# Tuning a nanobody against a Longimonas DNA methylase

The target was a DNA methylase from Longimonas.

Target sequence, possibly a single domain: MTRFPYDRNLRPLARALRKNMTKSERRLWTHLRRKQRGYTFNQQFIIGRYIVDFYARQLRLAIEVDGVTHDYEQGDGSDAERQRALEALGITMLRFSSTRIFKDLEQVLYEIDACIDGCERKRRSQ

Starting nanobody, numbered sequentially along the chain: QVQLVESGGGLVQPGGSLRLSCAASRSISRLRIMGWYRQAPGKERESVASHVPDGTTEYADSVKGRFTISRDNAKNTVYLQMNSLKPEDTAVYYCTTLPSSKSGLSWGQGTQVTVSS

Predicted complex (target, then binder):
């Protein structure tokens, strides 16, 4: 699968983020790693000028965990711009709050699996 | 968008020390990662050090043991302590951050460090 172009200056930062993920990111990662959901996910994956929390290349599926600090920066519309940019590349975006990761994990995983099924159909029809 | 201002650069003799500061326009306690990069004349910009809150620091091999990144959340400031400076450390030093949305790097304007006799 051909990788999208990206800003190489992000490489050292993505590496640092992988070594020190948040608690909610780690909790979700334990259920994505090792092809547990049928596909390989990469952590802190760089696409263009962005880093996504988890990304499956075969599905073009990004899964994001939003923490309290994310709410702190939402006031300027940058989330909408990021979302549009990634979706314009054909990437499916799925987002969960950290609260849901800790309090509602079974439903989060159900939604992830349903989204994977949708992505599989989309990839086969292209 | 966070704004970053570097300071503390200057001219120093080999073996000397400098402490660079990077002041942020927003609280750094909630930023996911802060870093220092440098660009020498005729060379590509390179990573020097990075810091994740309550976590791992990363250093370029050429500066390990000589440079230390740290942060002071109360002052919204990230520091780069540079010891045992060498002429090869001469560069413009840039502070950078990746906001919590991870929507591209924000860069300061840079501060010149010159290590020369």
């Amino acid at each position: 699968m051909t990788r999208f172009p990206y800003d190489r200056n992000l490489r050292p930062l993505a590496r640092a983020l992988r070594k020190n993920m948040t608690k909610s990111e780690r909790r979700l990662w334990t259920h994505l790693r090792r092809k547990q959901r049928g596909y390989t996910f990469n952590q802190q994956f760089i696409i263009g000028r962005y880093i996504v929390d988890f990304y499956a290349r075969q599905l073009r599926l990004a899964i994001e965990v939003d923490g309290v600090t994310h709410d702190y920066e939402q006031g300027d519309g940058s989330d909408a711009e990021r979302q549009r940019a990634l979706e314009a590349l054909g990437i499916t975006m799925l987002r969960f709050s950290s609260t849901r990761i800790f309090k509602d994990l079974e439903q989060v995983l159900y939604e992830i699996d349903a989204c994977i099924d949708g992505c599989e159909r989309k990839r086969r029809s292209q | 968008q966070v704004q970053l201002v570097e300071s503390g650069g200057g001219l120093v003799q080999p073996g000397g020390s400098l402490r660079l500061s990077c002041a942020a326009s927003r609280s750094i306690s909630r930023l996911r990662i802060m870093g220092w990069y440098r660009q020498a004349p005729g060379k590509e910009r390179e990573s020097v050090a990075s810091h994740v809150p309550d976590g791992t620091t990363e250093y370029a091999d050429s500066v390990k043991g000589r440079f230390t990144i740290s942060r002071d959340n109360a002052k919204n400031t990230v520091y780069l302590q540079m010891n045992s400076l060498k002429p090869e450390d001469t560069a413009v030093y840039y502070c950078t951050t990746l906001p919590s949305s991870k929507s591209g790097l924000s860069w300061g304007q840079g501060t010149q460090v010159t290590v020369s006799s």

Every structure and binding outcome here was computed, and none was measured.

## CDR3 and its neighbours in CDR1

The first mutant, K102I in the nanobody's CDR3 loop, ranked lower than the starting design. The lysine had formed a salt bridge with target D53 and a hydrogen bond with Q44, while lying against I51 and bonding to it backbone to backbone. Isoleucine has neither lysine's reach nor its charge, which plausibly explains the loss, although the mutant could not be placed reliably on the target. The starting design remained the current lead.

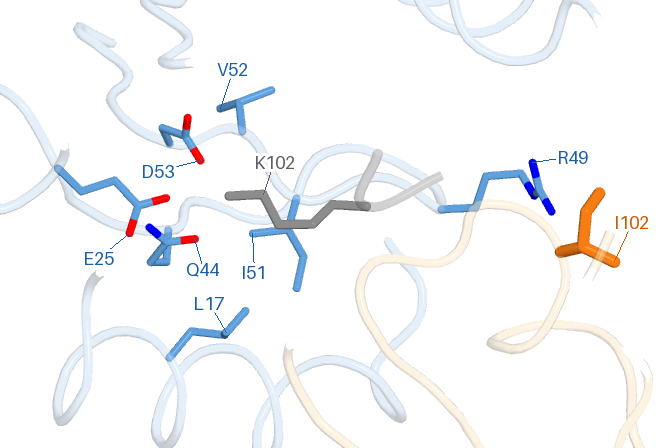
K102I overlaid on the earlier pose, with the old side chain in gray, the new one in orange, and target residues including Q44, I51 and D53 in blue. Here and below, any dashes link polar atoms that lie close in one sampled model; a bond that most other predictions lack is treated as absent in the text.

Combining R32W in CDR1 with S100K and L105M in CDR3 left predicted affinity about the same. Binder R32 had rested on target L17 and paired with E25, whereas W32 lay against target Y72. The new K100 gave up serine's contacts with target T69 and E73, but touched Y72 and took over the E25 salt bridge. Binder M105 kept leucine's contacts with target N9 and L10 and added L13. Gains and losses may have cancelled, and none of these changes was kept.

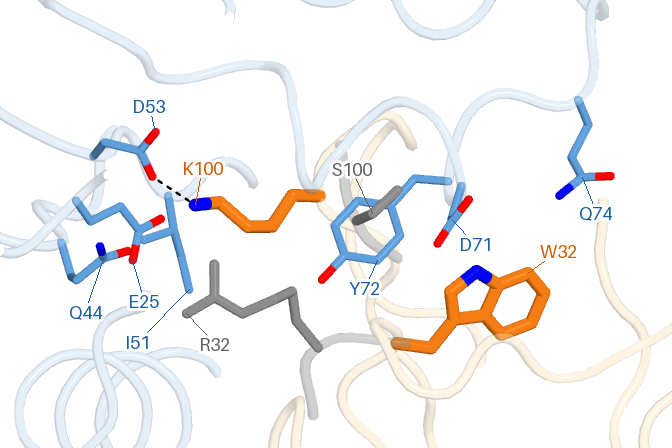
S100K and R32W, shown with target residues including E25 and Y72.

S100G, on its own, also made no real difference to the ranking. Glycine lost the packing against target T69 and the side-chain hydrogen bond to E73, but its backbone still bonded to E73. The serine side chain therefore seemed dispensable, though the current lead stayed as it was.

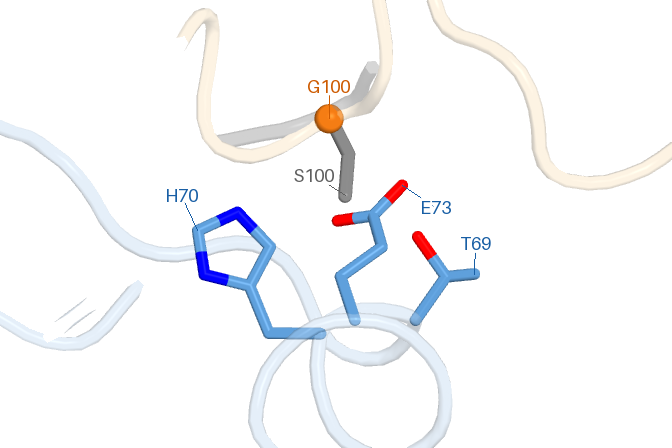
S100G beside target T69, H70 and E73.

Predicted affinity decreased with I33L in CDR1. Both isomers sat against L13 and L17, a hydrophobic patch on a target helix. Farther away, polar contacts shifted, and binder L98 and S103 lost their packing on target I51 and Y50, respectively. Moving the side chain's branch point may have altered how the whole nanobody was seated, and isoleucine was retained.

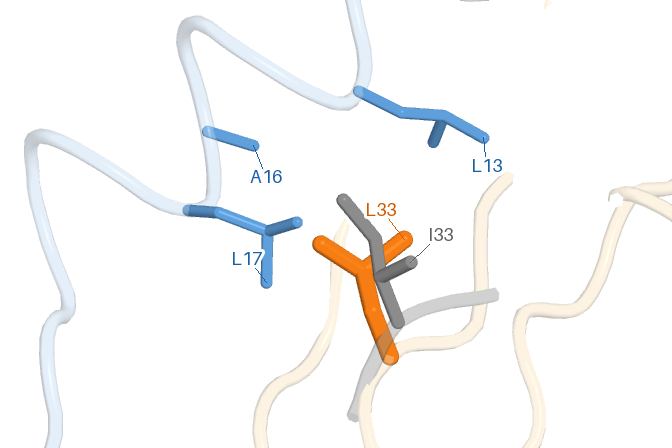
I33L with target L13, A16 and L17.

S100F brought a predicted gain and became the current lead. In place of serine's packing on target T69 and hydrogen bonds to E73, the phenylalanine only grazed T69, H70 and Y72. Elsewhere, binder R32 gained a hydrogen bond to the backbone of target N20, while binder L98 lost contact with target I51. An aromatic ring may suit a surface bearing histidine and tyrosine, but such light contacts do not fully explain the gain.

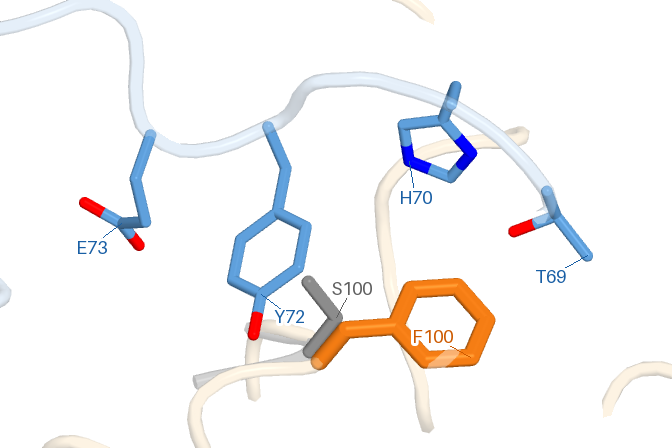
S100F among target T69, H70, Y72 and E73.

The triple mutant R32N, F100I and K102Q ranked far below this new lead and had no dependable binding pose. In the current lead, binder R32 paired with target E25, and binder K102 with both E25 and D53. Shorter, neutral amides would forfeit those salt bridges. That is a likely cause, but it cannot be separated from the loss of the ring at position 100.

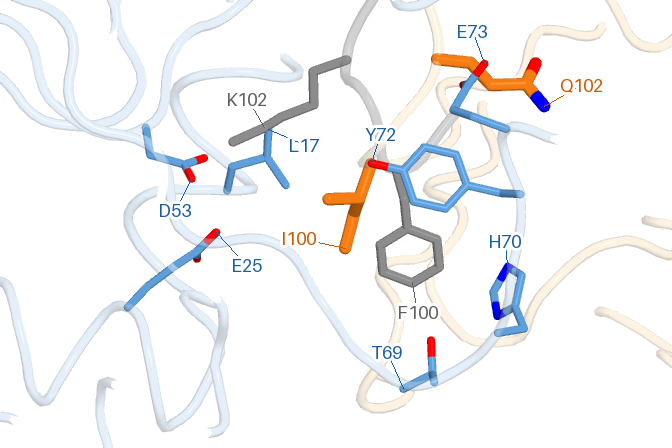
K102Q and F100I overlaid on the earlier pose, with target residues including E25, D53, T69 and Y72.

I28L, in CDR1, produced a predicted loss and was dropped. Neither side chain made a lasting contact with the target. Binder Q1 and R30 picked up polar contacts, but S101 lost its hydrogen bond to target R82, and binder K102 lost those to target Q44 and I51. Position 28 may help shape the loops from behind the interface.

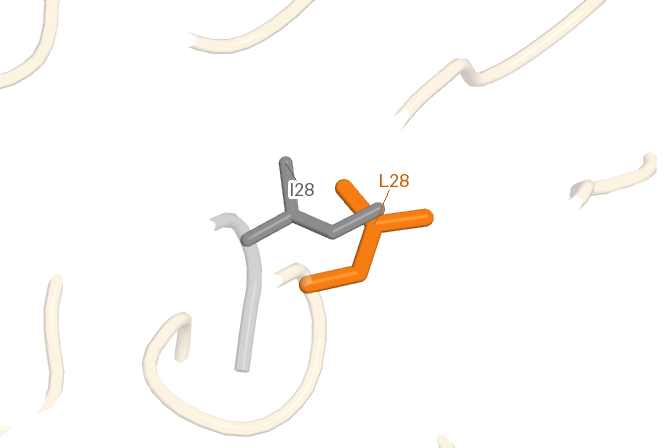
I28L, with no target residue near enough to be drawn.

Back in CDR3, S103N ranked lower than the current lead. Serine had packed against target Y50 while its backbone bonded to R49. Asparagine kept Y50, touched target S78 and R82, and formed hydrogen bonds with S78, but the R49 bond disappeared. The added contacts apparently did not make up for a poorer fit of the loop, so serine stayed.

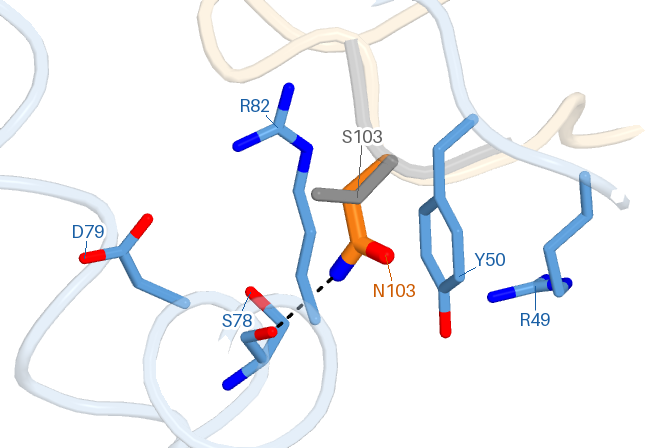
S103N with target R49, Y50, S78, D79 and R82.

## In and around CDR2

Predicted affinity increased greatly when M34L in CDR1 was combined with P53S and T56A in CDR2. Binder positions 34 and 53 had no stable target contact before or after. T56 had both touched and hydrogen-bonded to target N20, and alanine kept only the packing. Binder V52 also eased away from N20, and binder R32 lost its salt bridge to target E25.

These contacts do not explain the improvement. Replacing a proline or repacking beneath CDR1 might have let the loops settle more favorably, but no single change can be credited. All three joined S100F in the current lead.

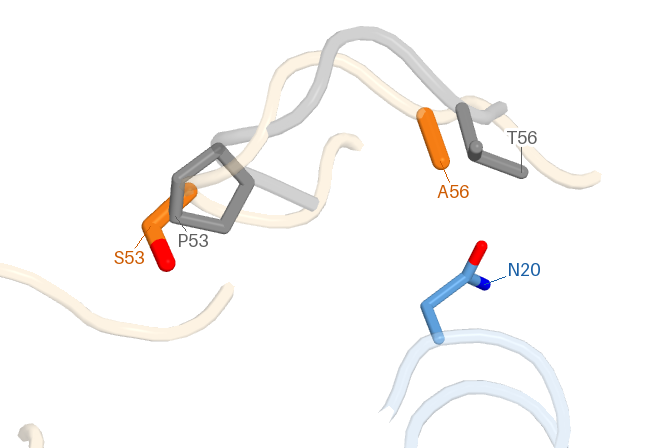
T56A and P53S, shown with target N20.

Next door in CDR2, T57L left the ranking essentially unchanged and was not carried forward. Neither threonine nor leucine engaged the target steadily, which may be why the swap was tolerated. A salt bridge appeared between binder R26 and target D76 without any evident benefit.

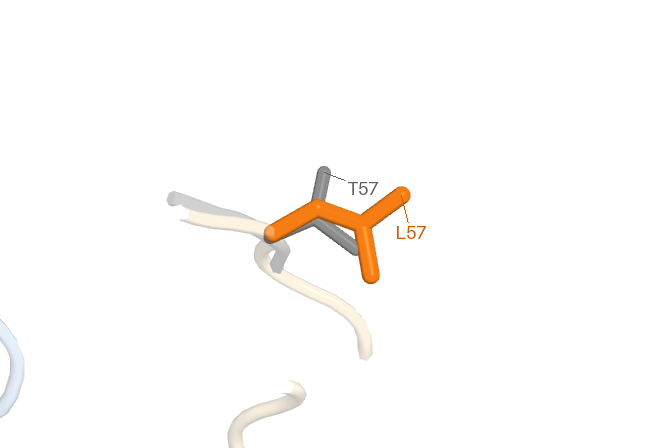
T57L, with no target residue within drawing range.

## Loop positions facing target Y50 and the L13 to N20 stretch

S103G lowered predicted affinity. Glycine preserved the backbone hydrogen bond to target R49 but had no side chain to lay against Y50. New contacts from binder R26, R30 and P99 did not rescue the mutant. Serine, which was kept, probably offered a useful bit of packing as well as a less flexible loop.

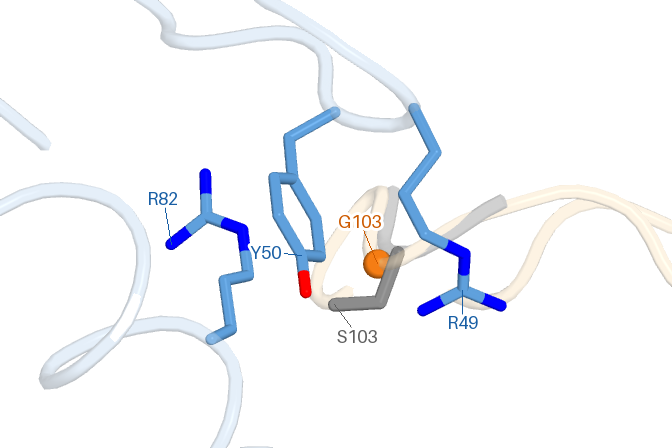
S103G beside target R49, Y50 and R82.

A large predicted loss followed R32P in CDR1. Arginine had stretched along target L17 and donated a hydrogen bond to the backbone of N20, whereas proline merely brushed L17. Proline also restricts the backbone, and this may have mattered more than the missing contacts, since tryptophan had been tolerated here as part of an earlier combination. The current lead kept R32.

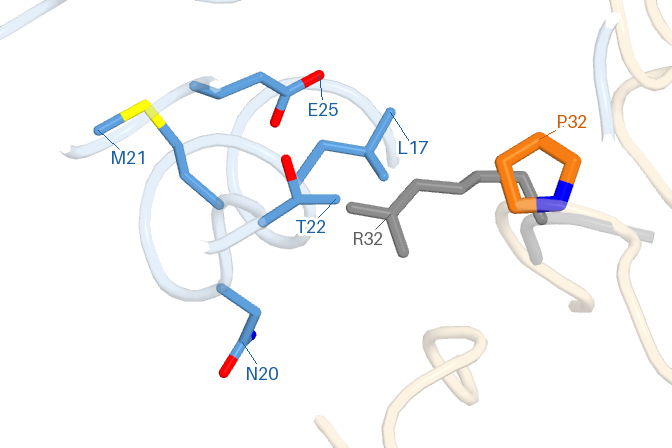
R32P with target L17, N20, M21, T22 and E25.

Together, I33W, V52A and K102V ranked far lower than the current lead, and no trustworthy pose emerged. The mutant put a bulky ring where binder I33 had fitted against target L13 and L17, and trimmed a valine that lightly touched target A16 and N20. It also removed the lysine that bridged target E25 and D53. The blame cannot be apportioned, but the result echoed the other mutants lacking K102.

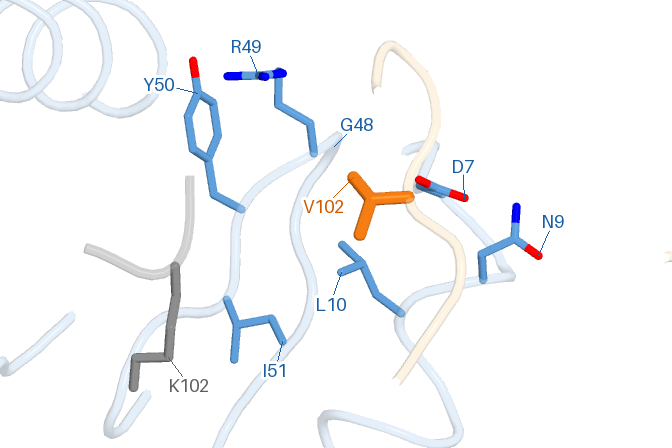
K102V overlaid on the earlier pose, with target residues including R49, Y50 and I51.

With V52P alone, predicted affinity fell sharply. Like valine, proline only skimmed target A16 and N20, and binder A56 even gained a backbone hydrogen bond to N20, so the contacts give no explanation. Proline lacks a backbone NH and may have strained the start of CDR2. Valine stayed in place.

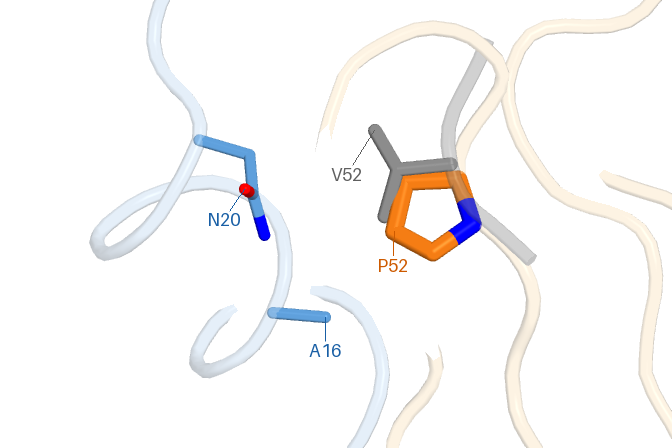
V52P next to target A16 and N20.

S103L ranked far below the current lead. Leucine held on to the backbone bond with target R49, but lay against S78 and R82 instead of Y50. Its neighbour, binder K102, lost its backbone pairing with target I51. With asparagine, glycine and leucine all ranking below serine, this position seemed to need a side chain, but a small one.

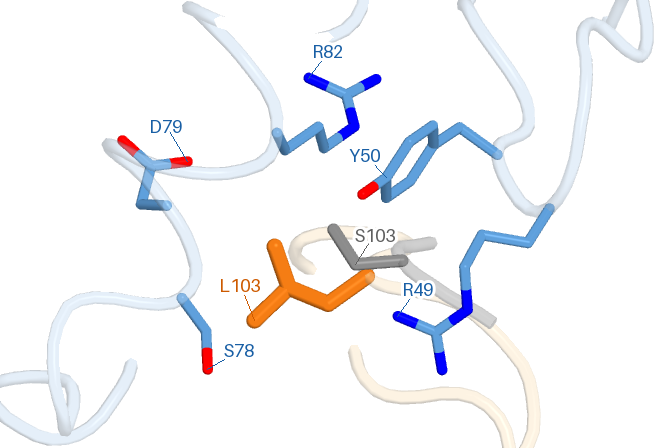
S103L among target R49, Y50, S78, D79 and R82.

## Opposite target K19 and R49

E58Q in CDR2 was roughly neutral for predicted affinity and was not adopted. Glutamate had made a salt bridge with target K19, a hydrogen bond with N20 and a packing contact with A16. Glutamine retained only the last of these. Polar contacts that compete with water often yield little net benefit, which may have been the case here.

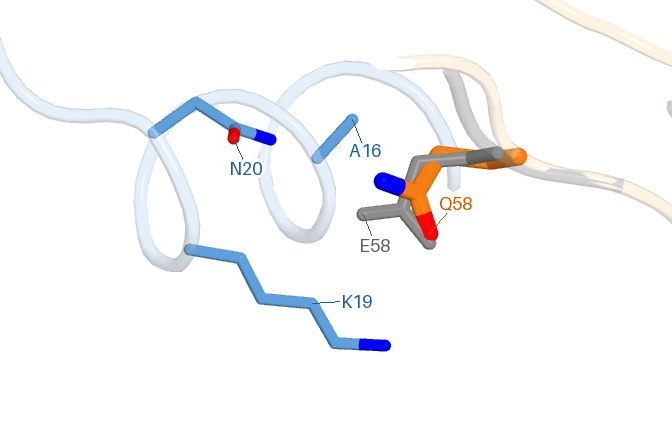
E58Q with target A16, K19 and N20.

In CDR3, G104E resulted in a predicted loss. Glycine had bonded backbone to backbone with target R49, and glutamate replaced that bond with a salt bridge to the same residue. Binder K102 and S103 also lost their backbone bonds to target I51 and R49, and S103 shifted from target Y50 to S78. The new charge pair apparently came at the cost of the loop's close fit, so glycine was retained.

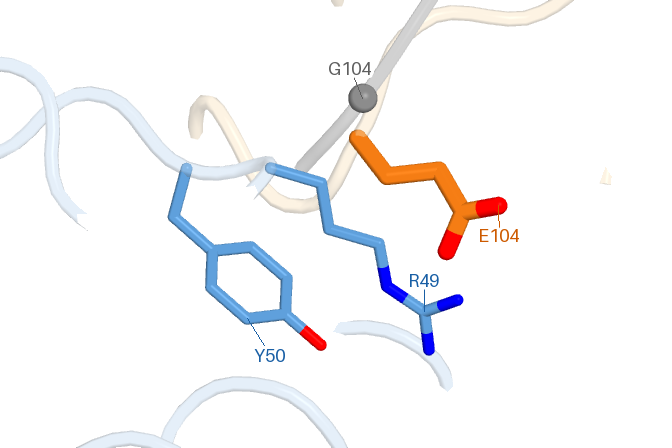
G104E beside target R49 and Y50.

G104L decreased predicted affinity steeply. Leucine made only glancing contact with target R49, and the backbone bonds to R49 from binder positions 103 and 104 both vanished. Binder L105 also came away from target N9. Since a charged and a hydrophobic replacement each disrupted this pairing, the loop probably relied on glycine's small size or its access to unusual backbone angles.

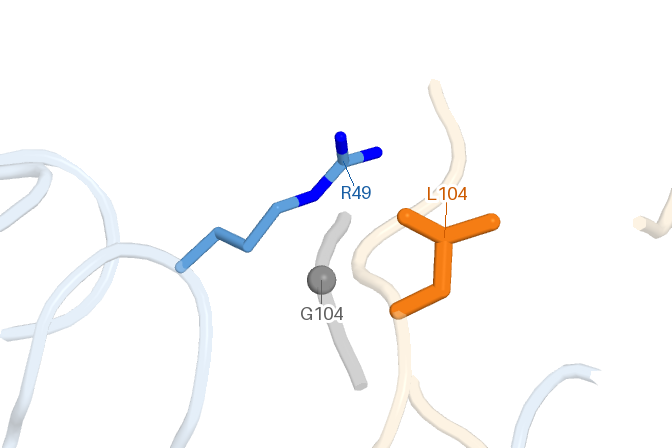
G104L with target R49.

## The whole interface

The best design overall carried M34L, P53S, T56A and S100F. It ranked far higher than the starting nanobody, and its interface was predicted with confidence.

Final sequence: QVQLVESGGGLVQPGGSLRLSCAASRSISRLRILGWYRQAPGKERESVASHVSDGATEYADSVKGRFTISRDNAKNTVYLQMNSLKPEDTAVYYCTTLPFSKSGLSWGQGTQVTVSS

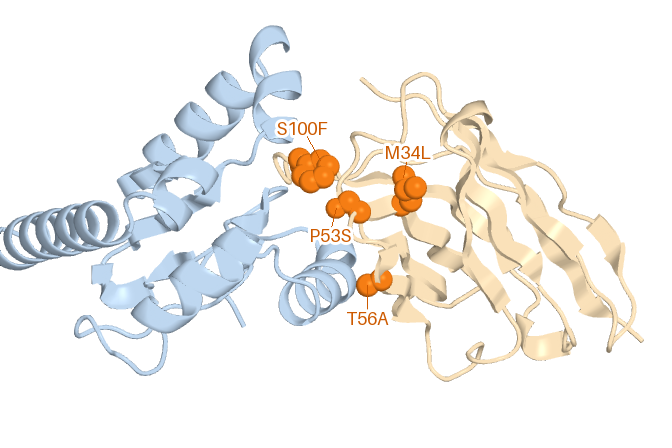
The final complex, with the target in pale blue, the binder in pale orange, and side chains that differ from the start as orange spheres.

Against this target, the predictions favored a CDR3 whose backbone paired with target R49 and I51. That meant a long, positive lysine at binder position 102 to reach target E25, Q44 and D53, a small serine at 103 against target Y50, and glycine at 104. Phenylalanine was preferred over serine at binder position 100, near target T69.

Along the target helix, the predictions favored the branched, hydrophobic binder I33 on target L13 and L17, with the long binder R32 reaching L17 and N20. Binder Y37, L105 and W107 gathered around target N9, though none was tested alone. Binder L34, S53 and A56 were favored as a set, while positions 57 and 58 each tolerated the one replacement tried.

The changes to avoid, by these predictions, were removing the lysine at binder position 102, enlarging or deleting the side chain at 103, adding one at 104, and placing proline at 32 or 52. Even swapping isoleucine for leucine at 28 or 33 carried a cost. Extra side-chain contacts did not raise predicted affinity when they displaced the CDR3 backbone bonds to target R49.